The surface this binder covers combines helices, a stretch of strand and several loops, with greasy side chains lying beside charged ones and exposed backbone. It belongs to an NADPH-dependent FMN reductase from Bacteria candidate phyla, and the sequence shown may be a single domain of that protein.

Target sequence: MERLNIPVLLGTAREGRASEGPAKYIHRLLLEKDVESALIDPRDYHEKKTFEKERVQPWADIMKRADGLVIVTPEYNHGYPGPLKEMLDALYEEFARKPVAVCGVSAGMLGGARVVEQVKLVAIELHMCPIRESVYFSDVRNLFNEKGDITDPGFDARCAQMFEELFWFTRALKAGREGVVRE

Starting minibinder, 72 residues: GLDERARKAVKEMFESDKTNAELQADYQMAREFLAFFQGKAARGSSLSIEHMVEQYQLLVKYFEKFFAERNS

Co-folded model of the target and the binder:
């Protein structure tokens, strides 16, 4: 069976340290499942200079190859971070007909539940298929030990269940884009 | 575990500079998210949804406990 390509997009450039632990954890789990995955940091694309064609093209190339996407985002001021929005605004056709799993991150106990729903609405406008399953990383400062290992063993199973849904949609939509599904 | 983390999180909010109005707003938000995840669970549960239901149940429990202690 063909190897899937599912990058992980961090939702923030500057305060991404809160989301960095969860994003790296999900990225590692994808690699362990033999999924090709780039870990995308908006910092590499959100220099103070504008969205010039050369700077956007590497991001576009990643999404052109992607079969699906995972977004891992904190909630800032009841919304999602500006850098995430800029990454999503920079492309259009490259997202189309690809599934996305959206995961929330919070310093408190709320888990980013609100921001996850907001990002799904943006994904719909980009012609993506946001999946129902999400994983919520509450109390994130206490969730990873000094070695960067997650301290709640339940996350492996929650992520596995999210991946089961994500991979099903990723394979189905890949087949559809490749001309298996008639108009 | 999750019980102790929820208790600590809410206790810290009550020990902060938050006003009673702010604490009530946070409590109502926790109740709203509990209802949101309970609604999802009713349509079809998952490990992540069950985790969030448990988490918000505990937050609501400790909000109600500490409000009761403040008023007695």
């Amino acid at each position: 069976m063909e190897r899937l390509n599912i990058p992980v997009l961090l939702g923030t450039a500057r305060e991404g340290r809160a989301s960095e632990g969860p994003a790296k954890y999900i990225h590692r789990l994808l690699l362990e499942k033999d999924v090709e995955s780039a870990l995308i940091d908006p910092r590499d694309y959100h220099e103070k200079k504008t969205f010039e064609k050369e700077r956007v093209q590497p991001w576009a190339d990643i999404m052109k190859r992607a079969d699906g996407l995972v977004i891992v985002t904190p909630e800032y001021n009841h919304g999602y971070p500006g850098p995430l929005k800029e990454m999503l605004d920079a492309l259009y056709e490259e997202f189309a007909r690809k599934p996305v799993a959206v995961c929330g991150v919070s310093a408190g106990m709320l888990g980013g539940a609100r921001v996850v729903e907001q990002v799904k609405l943006v994904a719909i406008e980009l012609h993506m298929c946001p999946i129902r399953e999400s994983v919520y990383f509450s109390d994130v400062r206490n969730l990873f030990n000094e070695k960067g290992d997650i301290t709640d063993p339940g996350f492996d199973a929650r992520c596995a269940q999210m991946f089961e849904e994500l991979f099903w949609f990723t394979r189905a939509l890949k087949a559809g884009r490749e001309g298996v599904v008639r108009e | 575990g999750l019980d102790e983390r929820a208790r600590k999180a809410v206790k810290e909010m009550f020990e902060s500079d938050k006003t009673n109005a702010e604490l009530q707003a946070d409590y109502q938000m926790a109740r709203e998210f509990l209802a949101f995840f309970q609604g999802k669970a009713a349509r079809g549960s998952s490990l992540s949804i069950e985790h969030m239901v448990e988490q918000y149940q505990l937050l609501v429990k400790y909000f109600e406990k500490f409000f009761a202690e403040r008023n007695s």

However believable they look, the structures and binding effects described here are all computed, not measured.

At the start, the binder's second helix lies against target residues A113, R114 and E117. The following loop meets the target's R132 and E133, and the third helix runs past A157, R158 and Y136 to M109 and L110. The first helix adds a salt bridge to target D139. Each mutant is built on the running best and compared with it. All mutations are in the binder, and any residue numbered above 72 is the target's.

## Mutant 1: position 36

Changing F to M at position 36 leaves predicted binding about the same. The phenylalanine rests against target E117, which the methionine only grazes. Elsewhere, binder M29 meets target L110, and a close approach between two positive charges, binder K40 and target R132, disappears. These shifts may offset one another, and the starting design stays the running best.

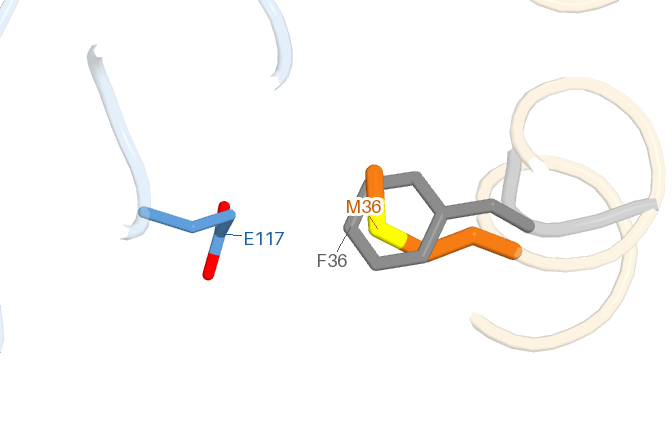
F to M at position 36, with the old side chain in gray, the new one in orange and target E117 in blue. In every panel, a dashed line is a polar contact in that particular model; the text counts only contacts that most of the models share.

## Mutant 2: positions 46, 49 and 59

With S to A at position 46, I to V at position 49 and L to M at position 59, predicted binding is weaker. Alanine lacks the hydroxyl that lets S46 hydrogen bond to target E133. Position 49 has little contact to lose, and M59 sits against target M109 much as leucine does. Binder K40 gains a salt bridge to target E117, but the missing hydrogen bond may outweigh it. All three mutations are dropped.

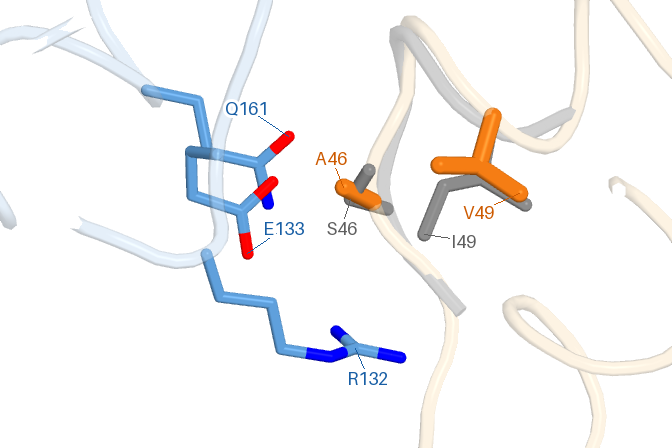
S to A at position 46 and I to V at position 49, with target R132, E133 and Q161.

## Mutant 3: position 61

Swapping K to R at position 61 makes no real difference to predicted binding. Both side chains are positive, and neither keeps in contact with the target. Binder A9 and M29 settle against target M109 and L110, respectively, to no evident benefit, so the lysine stays.

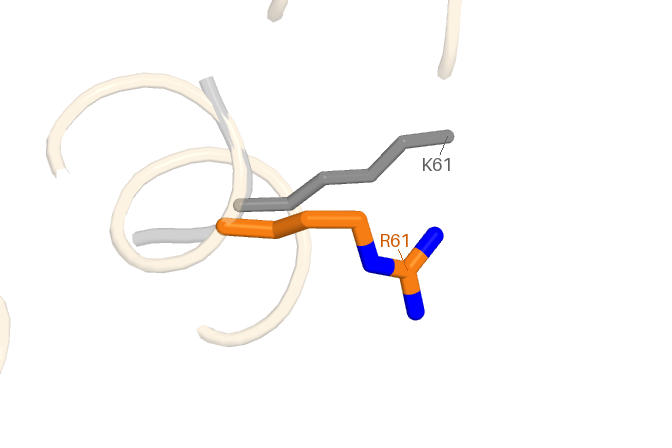
K to R at position 61, with no target residue near enough to show.

## Mutant 4: positions 9, 35 and 43

Together, A to Y at position 9, A to E at position 35 and R to I at position 43 are predicted to boost binding. On the first helix, the small alanine hardly reaches target M109, whereas the tyrosine lies against both G108 and M109. Binder R5 now leans on M109 too.

Glycine has no side chain, so it leaves backbone open for a flat ring to cover. That makes Y9 the likeliest contributor, especially as E35 and I43 have no lasting target contact, though its effect is not isolated. This mutant becomes the running best.

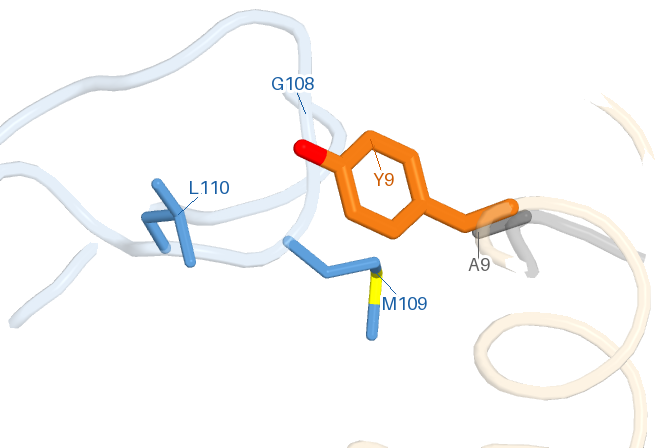
A to Y at position 9, with target G108, M109 and L110.

## Mutant 5: positions 33, 37 and 56

Combining F to P at position 33, F to Y at position 37 and Y to W at position 56 weakens predicted binding. P33 touches target L110 but gives up A113 and R114, and proline tends to disrupt a helix. Y37 keeps the old ring's partners, while W56 shifts a hydrogen bond from the backbone of target L110 to that of M109. Any of the three could be costly, and none is kept.

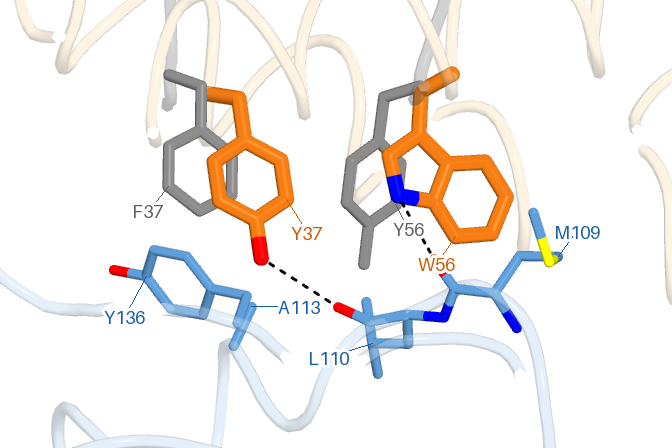
F to Y at position 37 and Y to W at position 56, with target M109, L110, A113 and Y136.

## Mutant 6: position 33

After F to D at position 33, predicted binding is essentially unchanged. The ring's packing against target A113 and R114 gives way to a salt bridge with R114. Binder E32 pairs with the same arginine, and binder M29 reaches target H78. Polar contacts can apparently stand in for the ring here, but the even trade leaves the running best as it is.

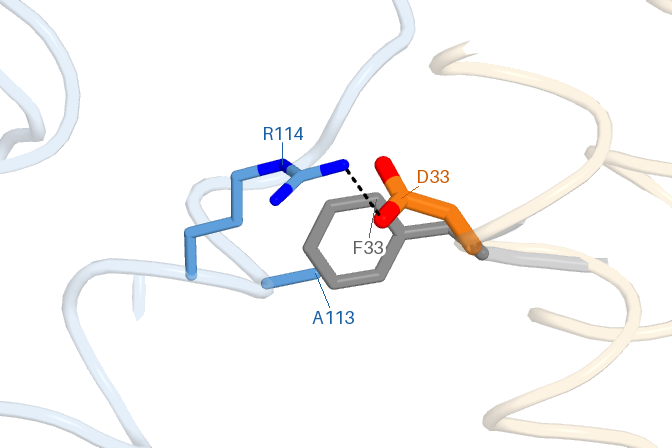
F to D at position 33, with target A113 and R114.

## Mutant 7: position 44

Going from G to W at position 44 neither helps nor hurts predicted binding appreciably. This loop residue hydrogen bonds to target R132 through its own backbone, which tryptophan can also do. The large ring finds no additional partner, and the glycine stays.

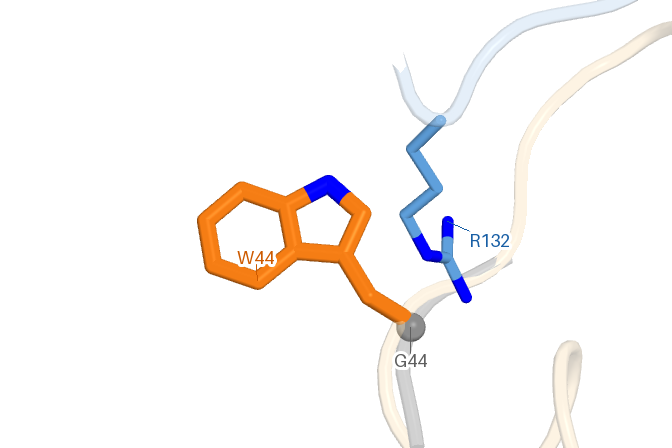
G to W at position 44, with target R132.

## Mutant 8: positions 9, 36 and 51

With Y to D at position 9, F to M at position 36 and H to F at position 51, predicted binding holds about level. D9 replaces the tyrosine's packing with a hydrogen bond to the backbone of target M109, while binder Q55 loses its bond to that backbone. M36 only brushes target E117. F51 gives up a hydrogen bond to target R158 but packs against both it and F155. Gains and losses may cancel, and nothing is carried forward.

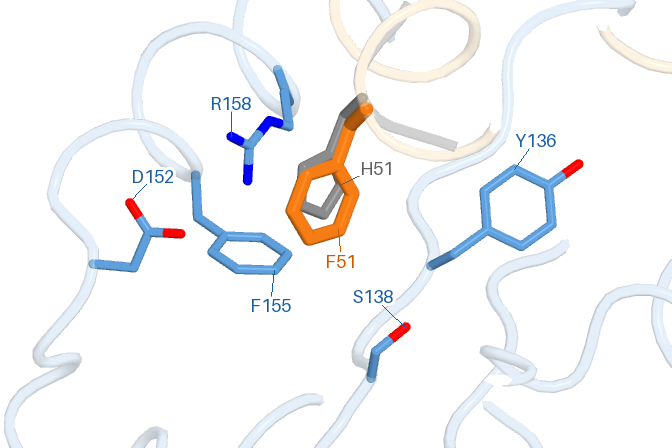
H to F at position 51, with target residues including Y136, F155 and R158.

## Mutant 9: position 46

The single mutation S to N at position 46 is predicted to diminish binding. The hydrogen bond to target E133 goes, and asparagine merely skims R132, E133 and Q161. Binder R5 also slips off target M109. Since the alanine in mutant 2 loses the same bond, this spot seems to suit serine's short reach and hydroxyl. S46 stays.

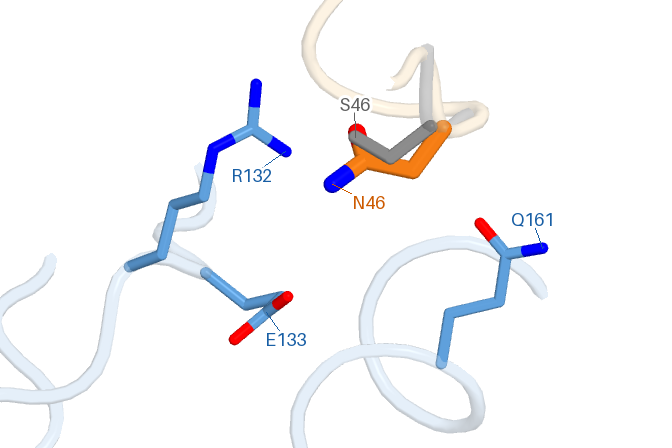
S to N at position 46, with target R132, E133 and Q161.

## Mutant 10: position 36

On the current running best, F to M at position 36 makes predicted binding stronger. The flexible methionine maintains the packing against target E117, and binder K40 no longer sits close to the like charge of target R132.

The same mutation is neutral in mutant 1, where that repulsion also eases but the packing fades, and the packing fades in mutant 8 as well. Having both benefits may be the difference, which suggests that a mutation's value depends on the surrounding sequence. M36 joins the running best.

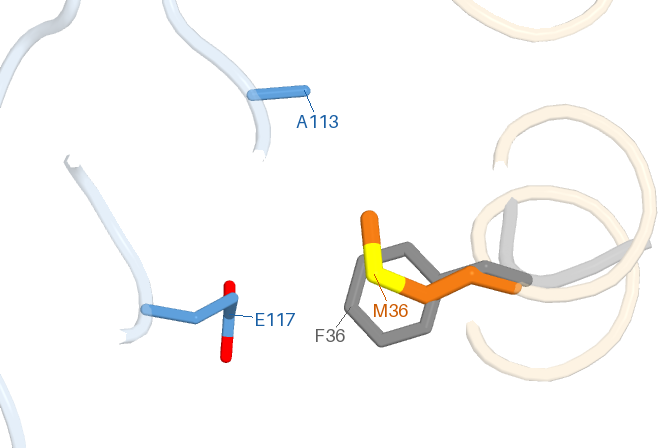
F to M at position 36, with target A113 and E117.

## Mutant 11: positions 20 and 33

Pairing N to D at position 20 with F to N at position 33 is predicted to boost binding. Position 20 has no persistent target contact either way. N33 lets go of target A113 but still lies against R114 and adds a hydrogen bond to it, while binder E32 forms a salt bridge with that arginine.

Phenylalanine offers R114 packing and aspartate offers a polar partner, so asparagine may gain by offering both. A contribution from D20 cannot be excluded, and the two mutations enter the running best together.

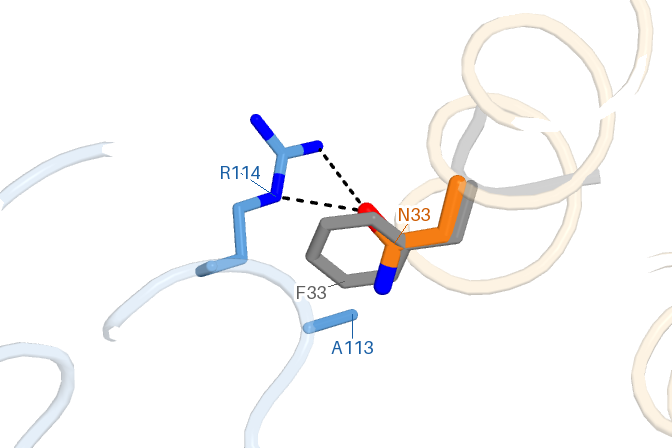
F to N at position 33, with target A113 and R114.

## Mutant 12: positions 36 and 40

For M to R at position 36 with K to N at position 40, predicted binding is weaker. In the running best, K40 forms a salt bridge with target E117. R36 takes over that bridge and bonds to the backbone of target A113, while N40 retains the backbone link to target R132. However, binder E32 and N33 lose their polar bonds to target R114, and binder L47 stops packing against Q161. The new contacts may not repay those losses, and the pair is discarded.

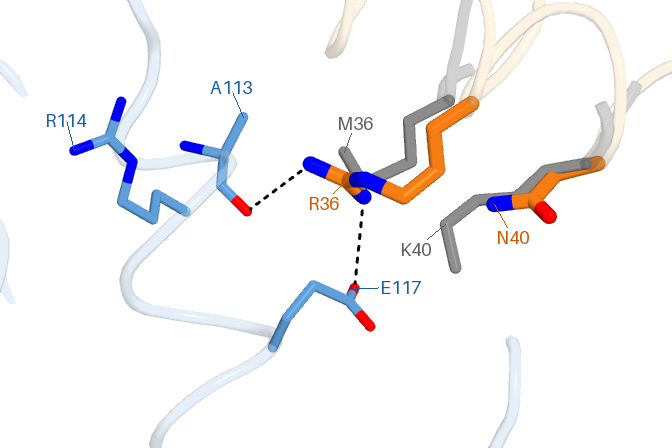
M to R at position 36 and K to N at position 40, with target A113, R114 and E117.

## Mutant 13: positions 9, 40 and 52

The combination of Y to A at position 9, K to G at position 40 and M to D at position 52 is predicted to diminish binding sharply. A9 still touches target M109 but no longer covers G108. G40 cannot form the salt bridge to target E117 and may loosen its helix. D52 largely loses contact with target Y136, putting a charge where a greasy side chain had met the ring. With several plausible causes, the blame cannot be divided. The running best stands.

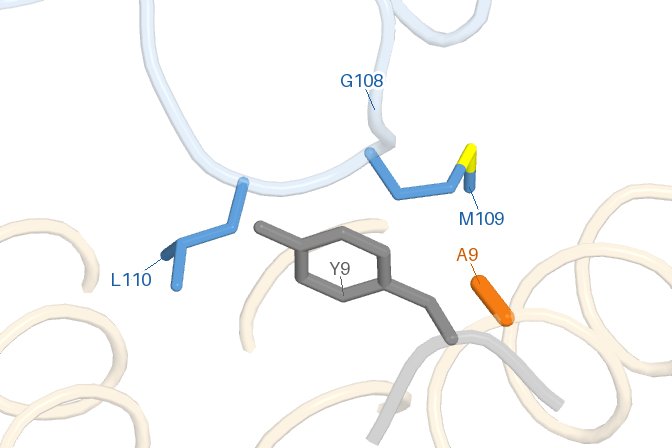
Y to A at position 9, with target G108, M109 and L110.

## Mutant 14: positions 6 and 37

With A to L at position 6 and F to Y at position 37, predicted binding is far weaker. The local contacts do not explain so large a drop: L6 gains packing against target M109, and Y37 still meets A113 and Y136. Elsewhere, binder R5 and M36 lose their packing and N33 loses its hydrogen bond to target R114. The leucine's bulk or the tyrosine's hydroxyl might nudge the helices out of place. Neither is adopted.

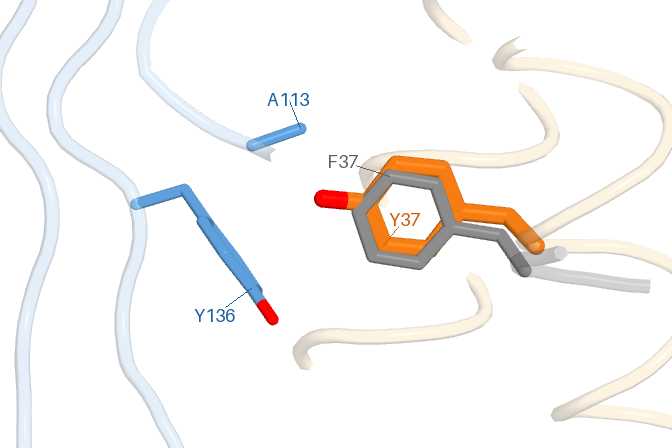
F to Y at position 37, with target A113 and Y136.

## Mutant 15: positions 9, 37 and 47

Introducing Y to M at position 9, F to D at position 37 and L to F at position 47 greatly weakens predicted binding. M9 and F47 preserve the existing contacts, and F47 adds target R158. D37, by contrast, loses hold of target A113 and Y136, while its binder neighbors lose a hydrogen bond at N33 and packing at M36. A short, charged side chain on this hydrophobic patch is the main suspect. The mutant is set aside.

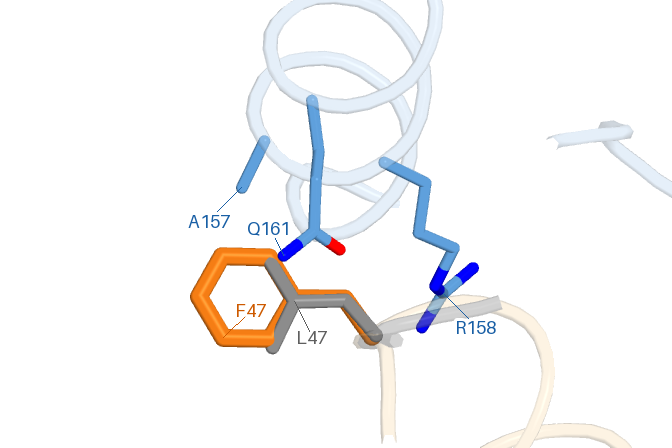
L to F at position 47, with target A157, R158 and Q161.

## Mutant 16: positions 5 and 37

Changing R to W at position 5 and F to H at position 37 leaves predicted binding much weaker. W5 trades target M109 for packing and a hydrogen bond with D139. The smaller, more polar H37 scarcely reaches target A113 and Y136, and the second helix also loses its polar bonds to R114 and the M36 packing against E117. This again hints that F37 seats that helix, and the running best is unchanged.

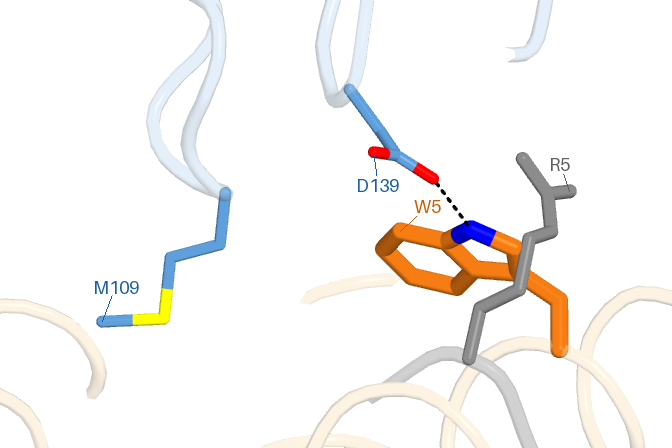
R to W at position 5, with target M109 and D139.

## What this target wants

The best design overall is mutant 11, whose predicted binding is far stronger than the starting design's and whose interface is modelled with confidence. It carries Y9, D20, N33, E35, M36 and I43.

Final sequence: GLDERARKYVKEMFESDKTDAELQADYQMARENLEMFQGKAAIGSSLSIEHMVEQYQLLVKYFEKFFAERNS

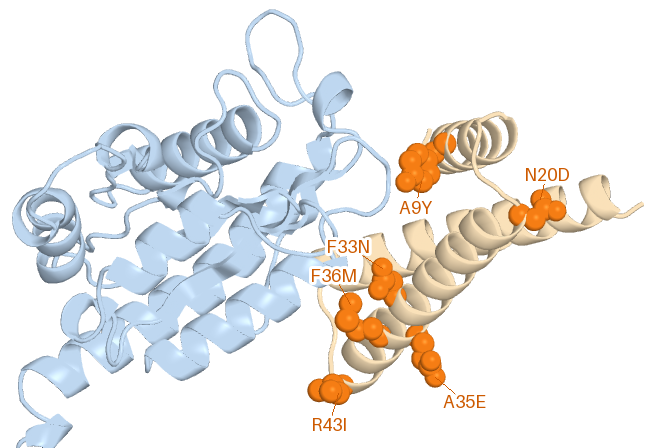
The whole final complex, with the target in pale blue, the binder in pale orange and the side chains that differ from the start as orange spheres.

The predictions favor a hydrophobic center, with binder F37 against target A113 and Y136, and binder M52 also on Y136. Every mutant that makes either position more polar has weaker predicted binding, although each carries other mutations too. The target's G108 to L110 loop appears to welcome broad packing from binder Y9, alongside R5, Q55, Y56 and L59.

Around that center, the models favor well-placed polar partners: binder E32 and N33 for target R114, binder K40 for target E117 with a flexible M36 beside it, and a small hydroxyl at binder position 46 for target E133. The binder's backbone holds target R132, while its L47 and H51 cover the target helix bearing A157, R158 and Q161.

The predictions argue against replacing S46 and, less directly, against polarity at positions 37 and 52, proline or glycine within the second helix, and new contacts that come at the expense of those to target R114.